Biochemist: A greasy isoleucine stands out on a helix near the end of our target, the dehydratase medium subunit from Bacillota, and a 94-residue minibinder is modelled around it.

The target: MMVRESTAVKPSVIIYVKPHGGQEAKVREVQAGLEEEGIPSVLRSGDGDAVGLAHRGAVESQLEVGVGVDADTMSVHMRKLPSDKPLFVSADRENPIVWRHLGYNAARLVKGIPFKVLPEKETGSIDGSGDLECRIADVVRKLLLQKL

The starting binder: SLKERLERLANDFKEDVLKDVGTDEELIEKLEEFLSEFLDIIKSDEKVEIKPIPDSDIEYLAFLLRLFVESSDEEEKKDYFSDFMTFFIRSIIQ

Computed backbone of the complex, before any changes:
């Protein structure tokens, strides 16, 4: 008998967690964000920091997207980015809205659709995906306001 | 034609970055020049109606350009730039 969900690797975002206190709430929110966007996920445990774990999840995932979680940080990564250049990094250890939001955007990365914008009042201390990406967005925004 | 001018401008920017991206500051300068000229060309044709772009679309455009710059594989870089241009045009033109 073939089990309908176990005959082959089910393409999933891999969530890698460095074991720590409070991890269940973080994982639950990321999984909820992925599930709401319709993307399956698999939980694994590993050693290292959130960025390295996220990249490891992306490399191991058929969907080429991974989420890394450690005590202080969460990260979303892609297989084809350099391992030290994650797509998203968040240091908000106490805001489940931020945790859920990373799940949404990991799923949207898989689907190739625009990311959800995190509402301003819900942001904690977020270390953005990179200074370059923010600067590009600023240029695009500035020029559209000036020319339209 | 408008289409040909826009395609040439975009290709020139793409090839310039592929050849030598330089520093982040140099990239931002090149990008600003490219987008400014691109939008000026579109604006010069009063028959083209430009739409406002939501912040989420702007962030996705920035994401695609970051991938164009930072991906390690040249063919993927070209794909990301193509995706950027396709999405940008669809976002600003009805």
């Amino acid at each position: 008998m073939m089990v309908r969900e176990s005959t082959a690797v089910k393409p999933s975002v891999i969530i890698y967690v460095k074991p720590h206190g409070g991890q269940e709430a973080k994982v639950r929110e990321v999984q909820a964000g992925l599930e709401e966007e319709g993307i399956p996920s698999v939980l694994r445990s590993g050693d290292g920091d959130a960025v390295g774990l996220a990249h490891r999840g992306a490399v191991e995932s058929q969907l080429e997207v991974g989420v890394g979680v450690d005590a202080d940080t969460m990260s979303v990564h892609m297989r084809k980015l350099p391992s030290d250049k994650p797509l998203f990094v968040s240091a908000d250890r106490e805001n489940p809205i931020v945790w859920r939001h990373l799940g949404y955007n990991a799923a949207r990365l898989v689907k190739g659709i625009p990311f959800k914008v995190l509402p301003e009042k819900e942001t904690g201390s977020i270390d953005g995906s990179g200074d370059l990406e923010c600067r590009i967005a600023d240029v695009v925004r500035k020029l559209l306001l000036q020319k339209l | 034609s408008l289409k040909e001018r826009l395609e040439r401008l975009a290709n020139d920017f793409k090839e310039d970055v592929l050849k030598d991206v330089g520093t982040d500051e140099e990239l931002i300068e090149k990008l600003e020049e490219f987008l400014s000229e691109f939008l000026d060309i579109i604006k010069s044709d009063e028959k083209v109606e430009i739409k406002p772009i939501p912040d989420s679309d702007i962030e996705y455009l920035a994401f695609l350009l970051r991938l164009f710059v930072e991906s390690s594989d040249e063919e993927e870089k070209k794909d990301y730039f193509s995706d950027f241009m396709t999405f940008f045009i669809r976002s600003i033109i009805q």

How do they meet?

Structural biologist: That is target Ile136. Binder helices 2 and 3 flank its helix, while helices 3 and 4 reach a neighbouring patch around target Met78 and Lys80. Every structure and binding effect here is computed rather than measured.

Biochemist: Would you expect the binder mutations Leu31Phe and Ile50Phe to destabilise the complex?

Structural biologist: No, it is predicted to be stabilised, and this becomes the running best. Phe31 keeps leucine's contacts with target Ile136 and Val139 and adds Val140, while Phe50 still rests on target Leu148. The larger rings may cover this hydrophobic face more fully, though neither earns the credit alone.

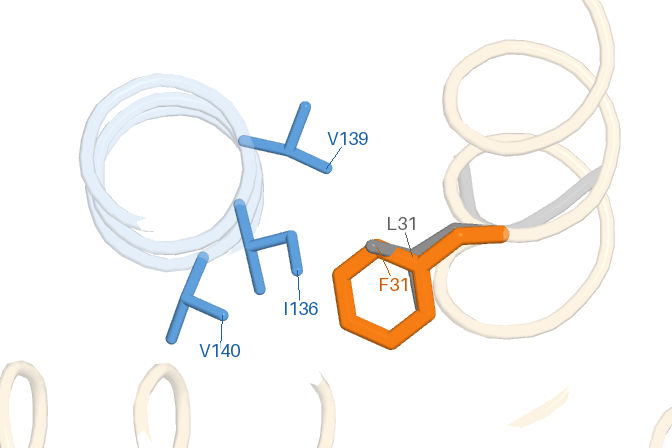
Leu31Phe beside target Ile136, Val139 and Val140, with the old side chain gray, the new one orange and target residues blue. Dashes in these pictures mark polar contacts in a single prediction; the text counts only contacts that most of the models share.

Biochemist: Would Asp24Pro, Glu59Asn and Ile92Leu compromise the binder's hold?

Structural biologist: Unlikely; the predicted hold stays about the same, so they aren't kept. Pro24 gives up contact with target Leu132, Asn59 loses a salt bridge to target Arg141, and position 92 remains peripheral. Both lost contacts appear dispensable here.

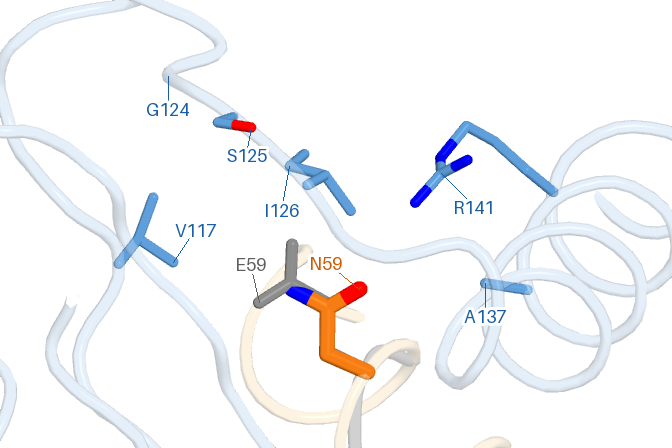
Glu59Asn near target Val117, Ala137 and Arg141.

Biochemist: What do Ile28Asn and Glu32Asp do to binding?

Structural biologist: They greatly weaken predicted binding, leaving no reliable placement for the binder. In the running best, Ile28 lies against target Leu132, Arg135 and Ile136, and Glu32 pairs with target Lys142. A polar amide probably suits that greasy surface poorly, and the shorter acid may struggle to reach the lysine.

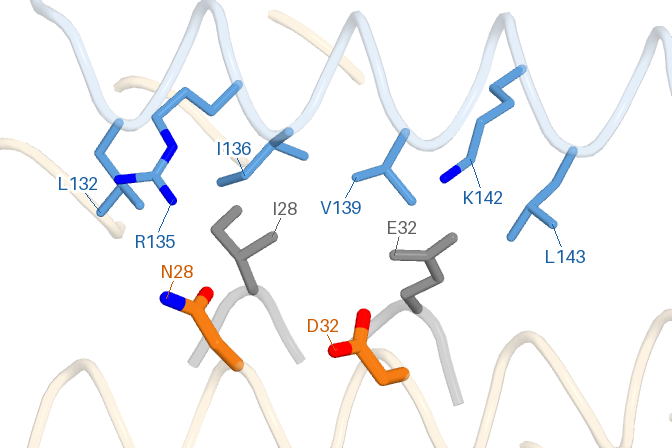
Ile28Asn and Glu32Asp laid onto the earlier pose, near target Leu132, Ile136 and Lys142.

Biochemist: Categorise Ser72Glu, Glu76Asp and Tyr80Phe: affinity-enhancing, reducing or neutral.

Structural biologist: Affinity-enhancing in the prediction, and all three carry forward. Glu72 settles against target Pro82, and Asp76 preserves the salt bridge to target Lys80. Binder Phe80 nestles against target Met78 and Lys80, which the tyrosine only grazes. Together they plausibly give a closer fit on this patch.

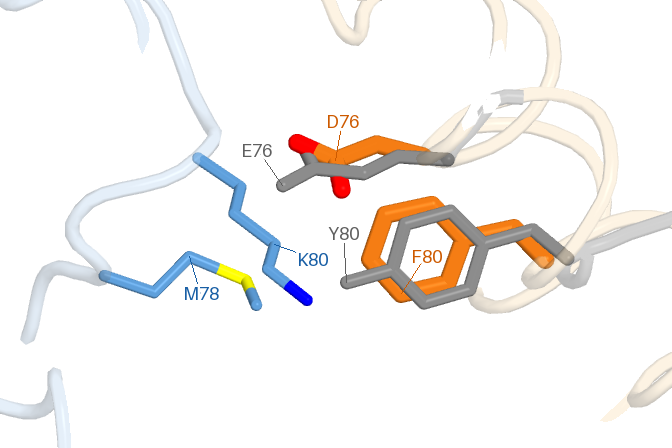
Tyr80Phe and Glu76Asp with target Met78 and Lys80.

Biochemist: Are Leu39Val and Leu65Phe likely to hurt the interaction?

Structural biologist: No, the modelled interaction is much the same, and the running best stands. Val39 keeps target Lys147 but loses Leu143 and Leu144, while Phe65 stays on target Ile136. Binder Phe88 and Ile92 now meet Leu144, perhaps compensating for the shorter valine.

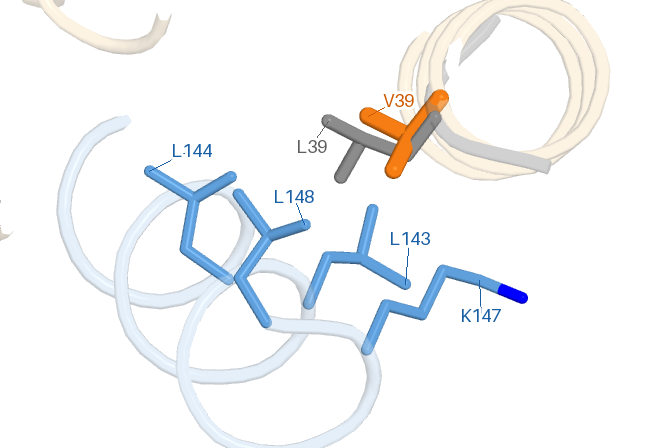
Leu39Val with target Leu143, Leu144 and Lys147.

Biochemist: How does the variant with Leu39Gln and Leu67Glu stack up against the running best?

Structural biologist: Far behind on predicted binding, with no dependable bound arrangement. Leu39 normally covers target Leu143, Leu144 and Lys147, and Leu67 covers target Met78 and Leu81. Burying an amide and a charge against these largely oily surfaces would probably cost them their water without supplying good replacement partners.

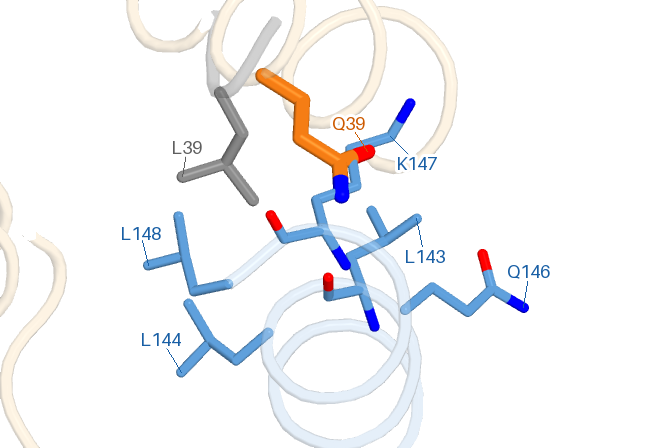
Leu39Gln laid onto the earlier pose, beside target Leu143, Leu144 and Lys147.

Biochemist: Would you expect Leu65Ile and Phe87Tyr to destabilise the complex?

Structural biologist: No, computed stability is about unchanged, and the pair is set aside. Ile65 meets target Ile136 as leucine does, and Tyr87 keeps a ring against target Pro114. Both swaps are conservative, which may explain the tolerance.

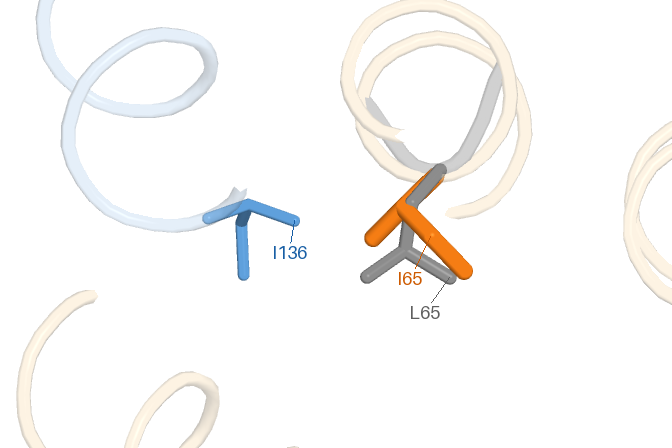
Leu65Ile beside target Ile136.

Biochemist: Would Leu65Ile with Ser71Ala compromise the hold?

Structural biologist: Unlikely; the hold is predicted to tighten, and both join the running best. Ile65 stays on target Ile136, and Ala71, like serine, only brushes target Lys80 and Leu81. Next door, however, binder Glu72 gains a backbone-to-backbone hydrogen bond with Lys80. Alanine may help the loop adopt that geometry, although it is never tested alone.

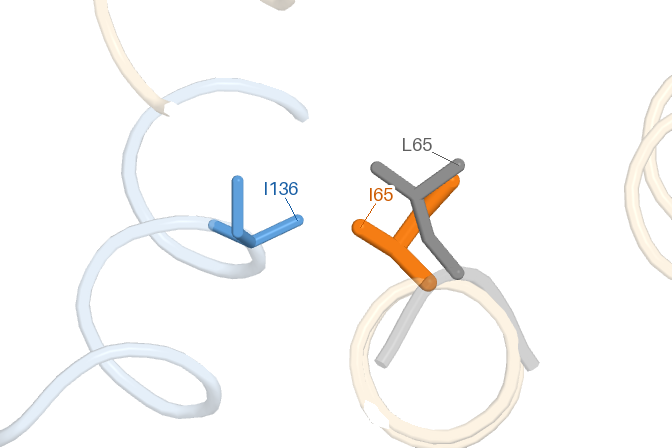
Leu65Ile with target Ile136.

Biochemist: What do Glu26Gln, Asp79Glu and Ile93Val do to binding?

Structural biologist: Nothing notable; predicted binding holds steady, and none is retained. Positions 26 and 93 have no consistent target contact before or after. The longer Glu79 gains a salt bridge to target Lys80, which may add little because binder Asp76 already pairs with that lysine.

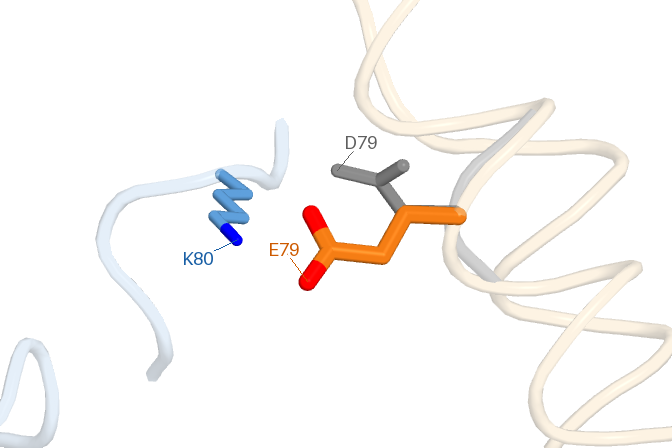
Asp79Glu beside target Lys80.

Biochemist: How would you categorise Asp24Asn, Leu27Met and Phe31Pro for affinity?

Structural biologist: Strongly affinity-reducing, by prediction. Pro31 loses the ring's contacts with target Ile136, Val139 and Val140. Met27 leaves target Leu132, and Asn24 only skims it. Proline also lacks the backbone hydrogen that a helix relies on, so it may distort binder helix 2 as well.

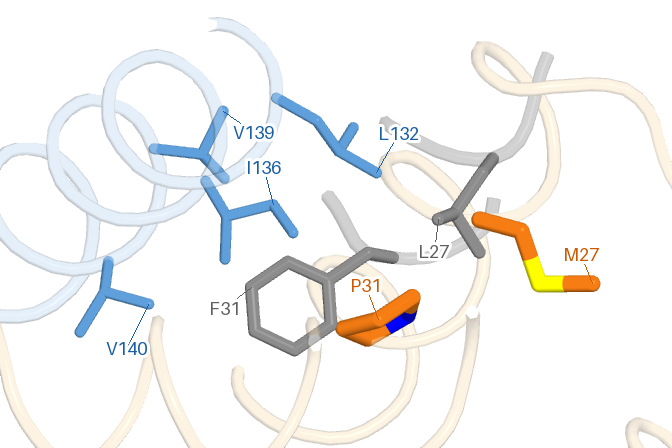
Phe31Pro and Leu27Met with target Leu132, Ile136, Val139 and Val140.

Biochemist: Is Lys43Ile with Asp79Glu likely to hurt the interaction?

Structural biologist: No, it is expected to stay about the same, and neither is adopted. Ile43 loses lysine's hydrogen bond to the backbone of target Lys147 but leans on that residue and Leu148, possibly an even trade. Glu79 again pairs with target Lys80 without evident benefit.

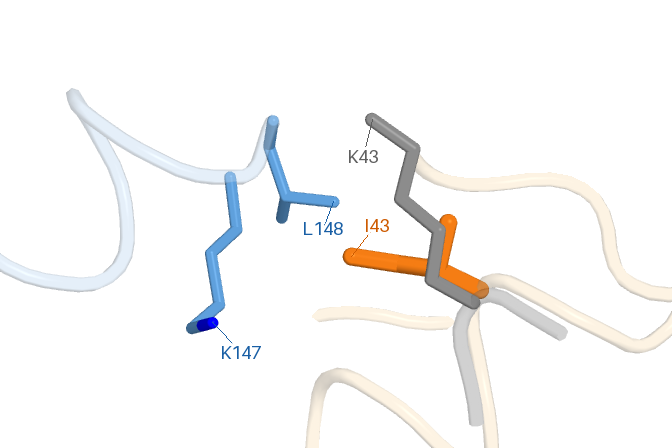
Lys43Ile beside target Lys147 and Leu148.

Biochemist: How does Ile58Asp with Ala71Glu compare with the running best?

Structural biologist: Far behind in the prediction, which cannot place the binder with confidence. Ile58 normally sits among target Ala137, Val140, Arg141 and Leu144. Despite the arginine, that setting is mostly hydrocarbon and probably unsuited to aspartate. Glu71 could also disturb the binder loop beside target Lys80.

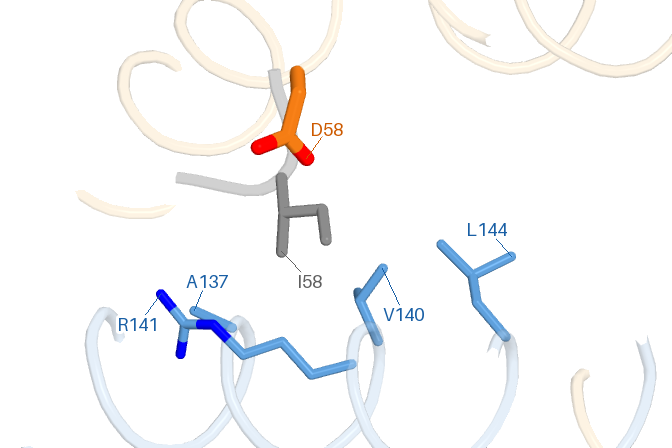
Ile58Asp laid onto the earlier pose, among target Ala137, Val140, Arg141 and Leu144.

Biochemist: Would you expect Ile58Tyr and Glu70Asn to destabilise the complex?

Structural biologist: Yes, the modelled complex is greatly destabilised. Tyr58 keeps target Arg141 and Leu144 but loses Ala137 and Val140, and binder Asp55 and Glu59 lose their salt bridges to Arg141. The ring may be too bulky for isoleucine's niche. Asn70 stays against target Lys85 and adds a hydrogen bond to target Glu133.

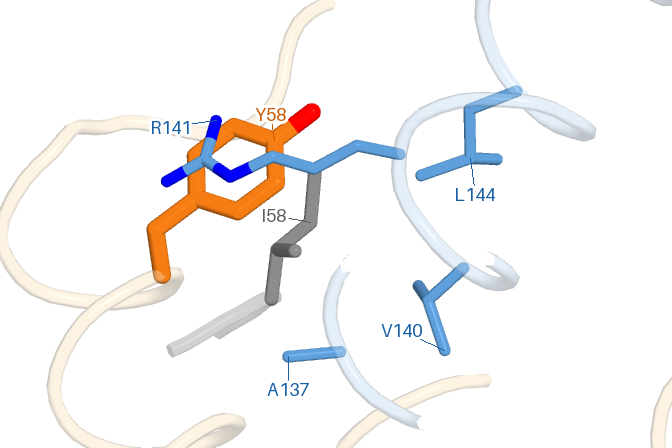
Ile58Tyr with target Ala137, Val140, Arg141 and Leu144.

Biochemist: Would Glu32Asp, Ala71Asp and Glu72Met compromise the hold?

Structural biologist: Yes, severely according to the prediction, and no trustworthy pose emerges. The mutations put at risk both Glu32's salt bridge to target Lys142 and the binder loop's fit against target Lys80 and Pro82. Glu32Asp and an acid at 71 each recur in poor variants, but always with other changes, so the blame stays uncertain.

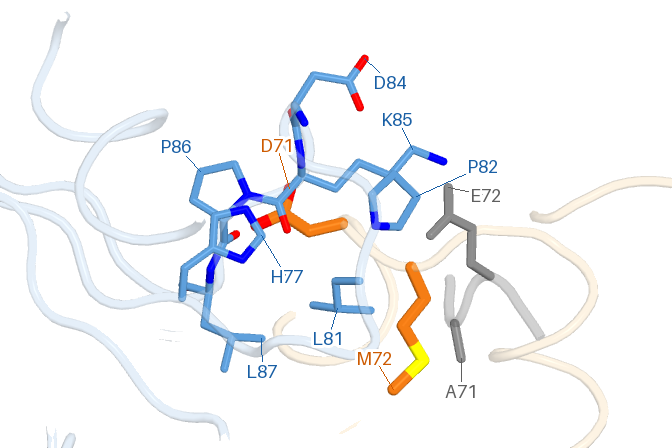
Glu72Met and Ala71Asp laid onto the earlier pose, near target Leu81, Pro82 and Lys85.

Biochemist: What do Lys43Arg and Phe50Tyr do to binding?

Structural biologist: Little; computed binding is steady, so the running best remains. Arg43 no longer lies against target Lys147 but keeps the hydrogen bond to its backbone, and Tyr50 still covers target Leu148. Each seems to do much the same job as the residue it replaces.

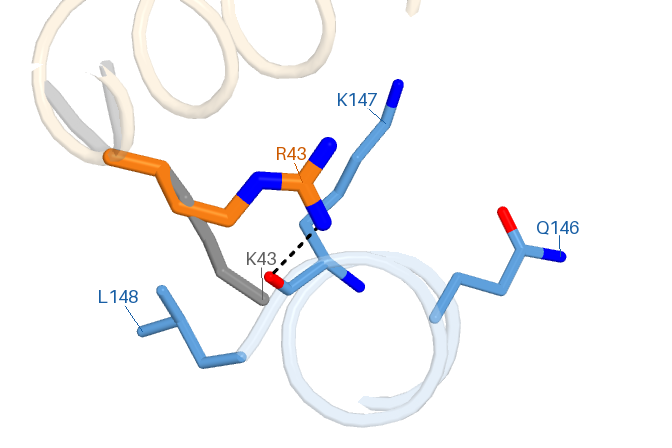
Lys43Arg near target Gln146, Lys147 and Leu148.

Biochemist: Categorise Asp24Ser, Glu59Pro and Glu70Met by their effect on affinity.

Structural biologist: Predicted to be sharply affinity-reducing. Ser24 nearly loses target Leu132, and the salt bridges from binder positions 55 and 59 to target Arg141 vanish, though Met70 adds contact with target Leu81. Since asparagine is tolerated at 59, I suspect proline distorts helix 3. Binder Ile58 also loses target Leu144, which fits that reading.

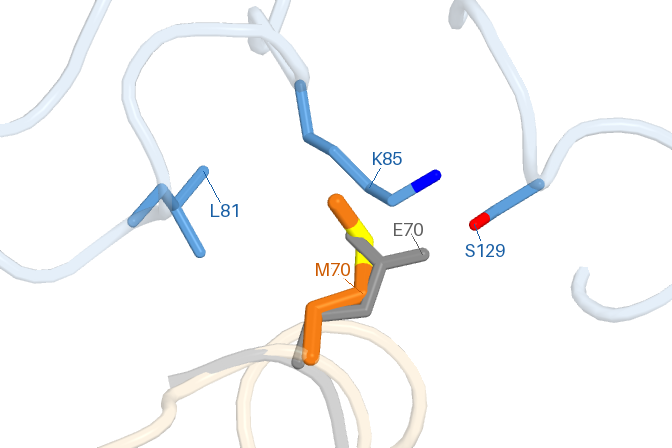
Glu70Met with target Leu81, Lys85 and Ser129.

Biochemist: Are Glu32Lys, Ala62Arg and Phe80Leu likely to hurt the interaction?

Structural biologist: Yes, they are predicted to hurt it. Lys32 forfeits the salt bridge to target Lys142, and Leu80 loses target Met78. Arg62 gains a salt bridge to target Glu133 but leaves Ile136. Its bulk may prop the helices apart, as binder Phe31 also loses target Val139 and Val140.

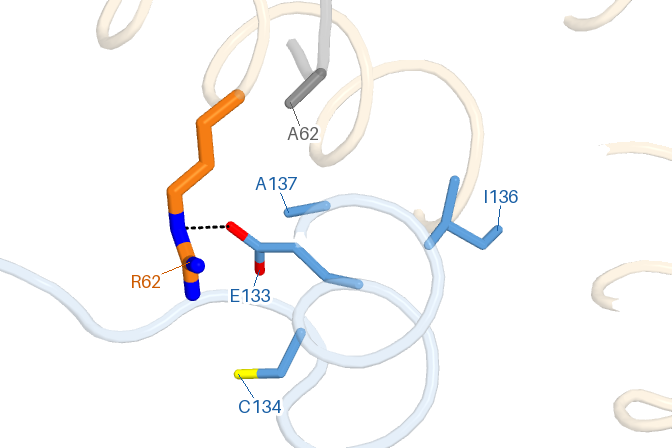
Ala62Arg beside target Glu133, Ile136 and Ala137.

Biochemist: How does the variant with Glu25Pro, Glu59Gln and Ile65Arg stack up?

Structural biologist: Far behind on predicted binding, and the binder sits differently. The salt bridges from positions 25 and 59 to target Arg135 and Arg141 disappear. Arg65 abandons target Ile136 and hydrogen-bonds to the backbone of target Gln146. A charge in that hydrophobic seat may drive the shift, though the proline could contribute.

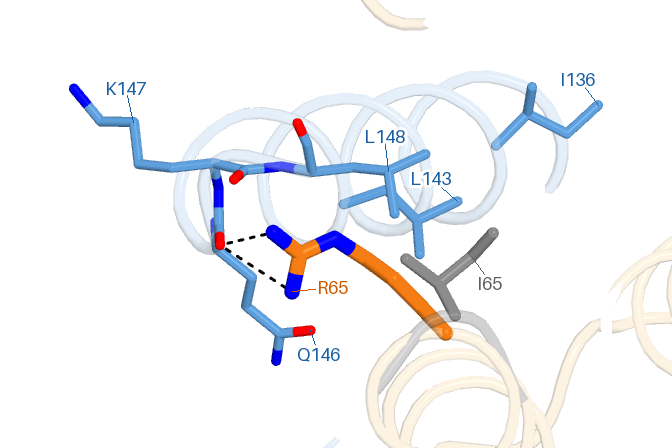
Ile65Arg with target Ile136, Leu143 and Gln146.

Biochemist: Which design is best overall?

Structural biologist: The one carrying Leu31Phe, Ile50Phe, Leu65Ile, Ser71Ala, Ser72Glu, Glu76Asp and Tyr80Phe. Its predicted binding is far better than the starting binder's, and its interface is confidently modelled.

Its sequence: SLKERLERLANDFKEDVLKDVGTDEELIEKFEEFLSEFLDIIKSDEKVEFKPIPDSDIEYLAFLIRLFVEAEDEEDKKDFFSDFMTFFIRSIIQ

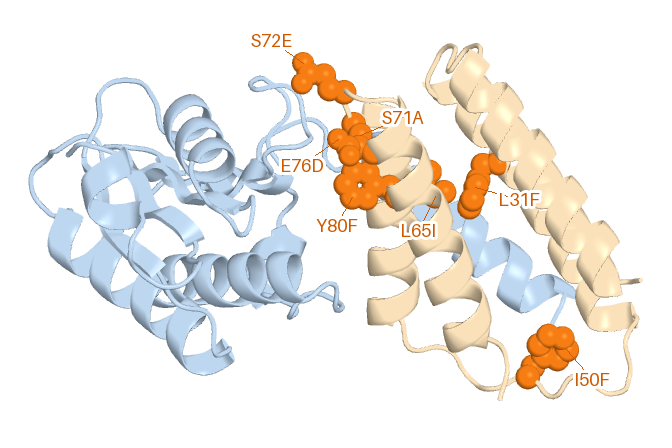
The whole final complex, with the target pale blue, the binder pale orange and side chains that differ from the start as orange spheres.

Biochemist: So what does this target want from a binder?

Structural biologist: The predictions favor hydrophobic cover from target Leu132 to Leu148, supplied by binder Ile28, Phe31, Leu35, Leu39, Phe50, Ile58 and Ile65. Positions 39 and 65 accept some variation in hydrophobic size, whereas 58 seems to prefer an aliphatic side chain and 62 a small one.

On the neighbouring patch, they favor binder Leu67 and Phe80 against target Met78, with the rings of binder Tyr60, Phe63 and Phe87 around target Pro114 and Phe115. A small, neutral residue at binder position 71 accompanies a loop that hydrogen-bonds to the backbone of target Lys80.

Around the edge, binder acids at 25, 32, 40, 55 and 76 meet the target's lysines and arginines, and binder Arg66 pairs with target Glu133. Extra salt bridges from 59 or 79 appear to add little.

The predictions argue against polar or charged residues in the hydrophobic seats, acids at 71, and proline at helical positions 25, 31 and 59, although 24 tolerates it. Because the mutations come in groups, each of these preferences remains an inference.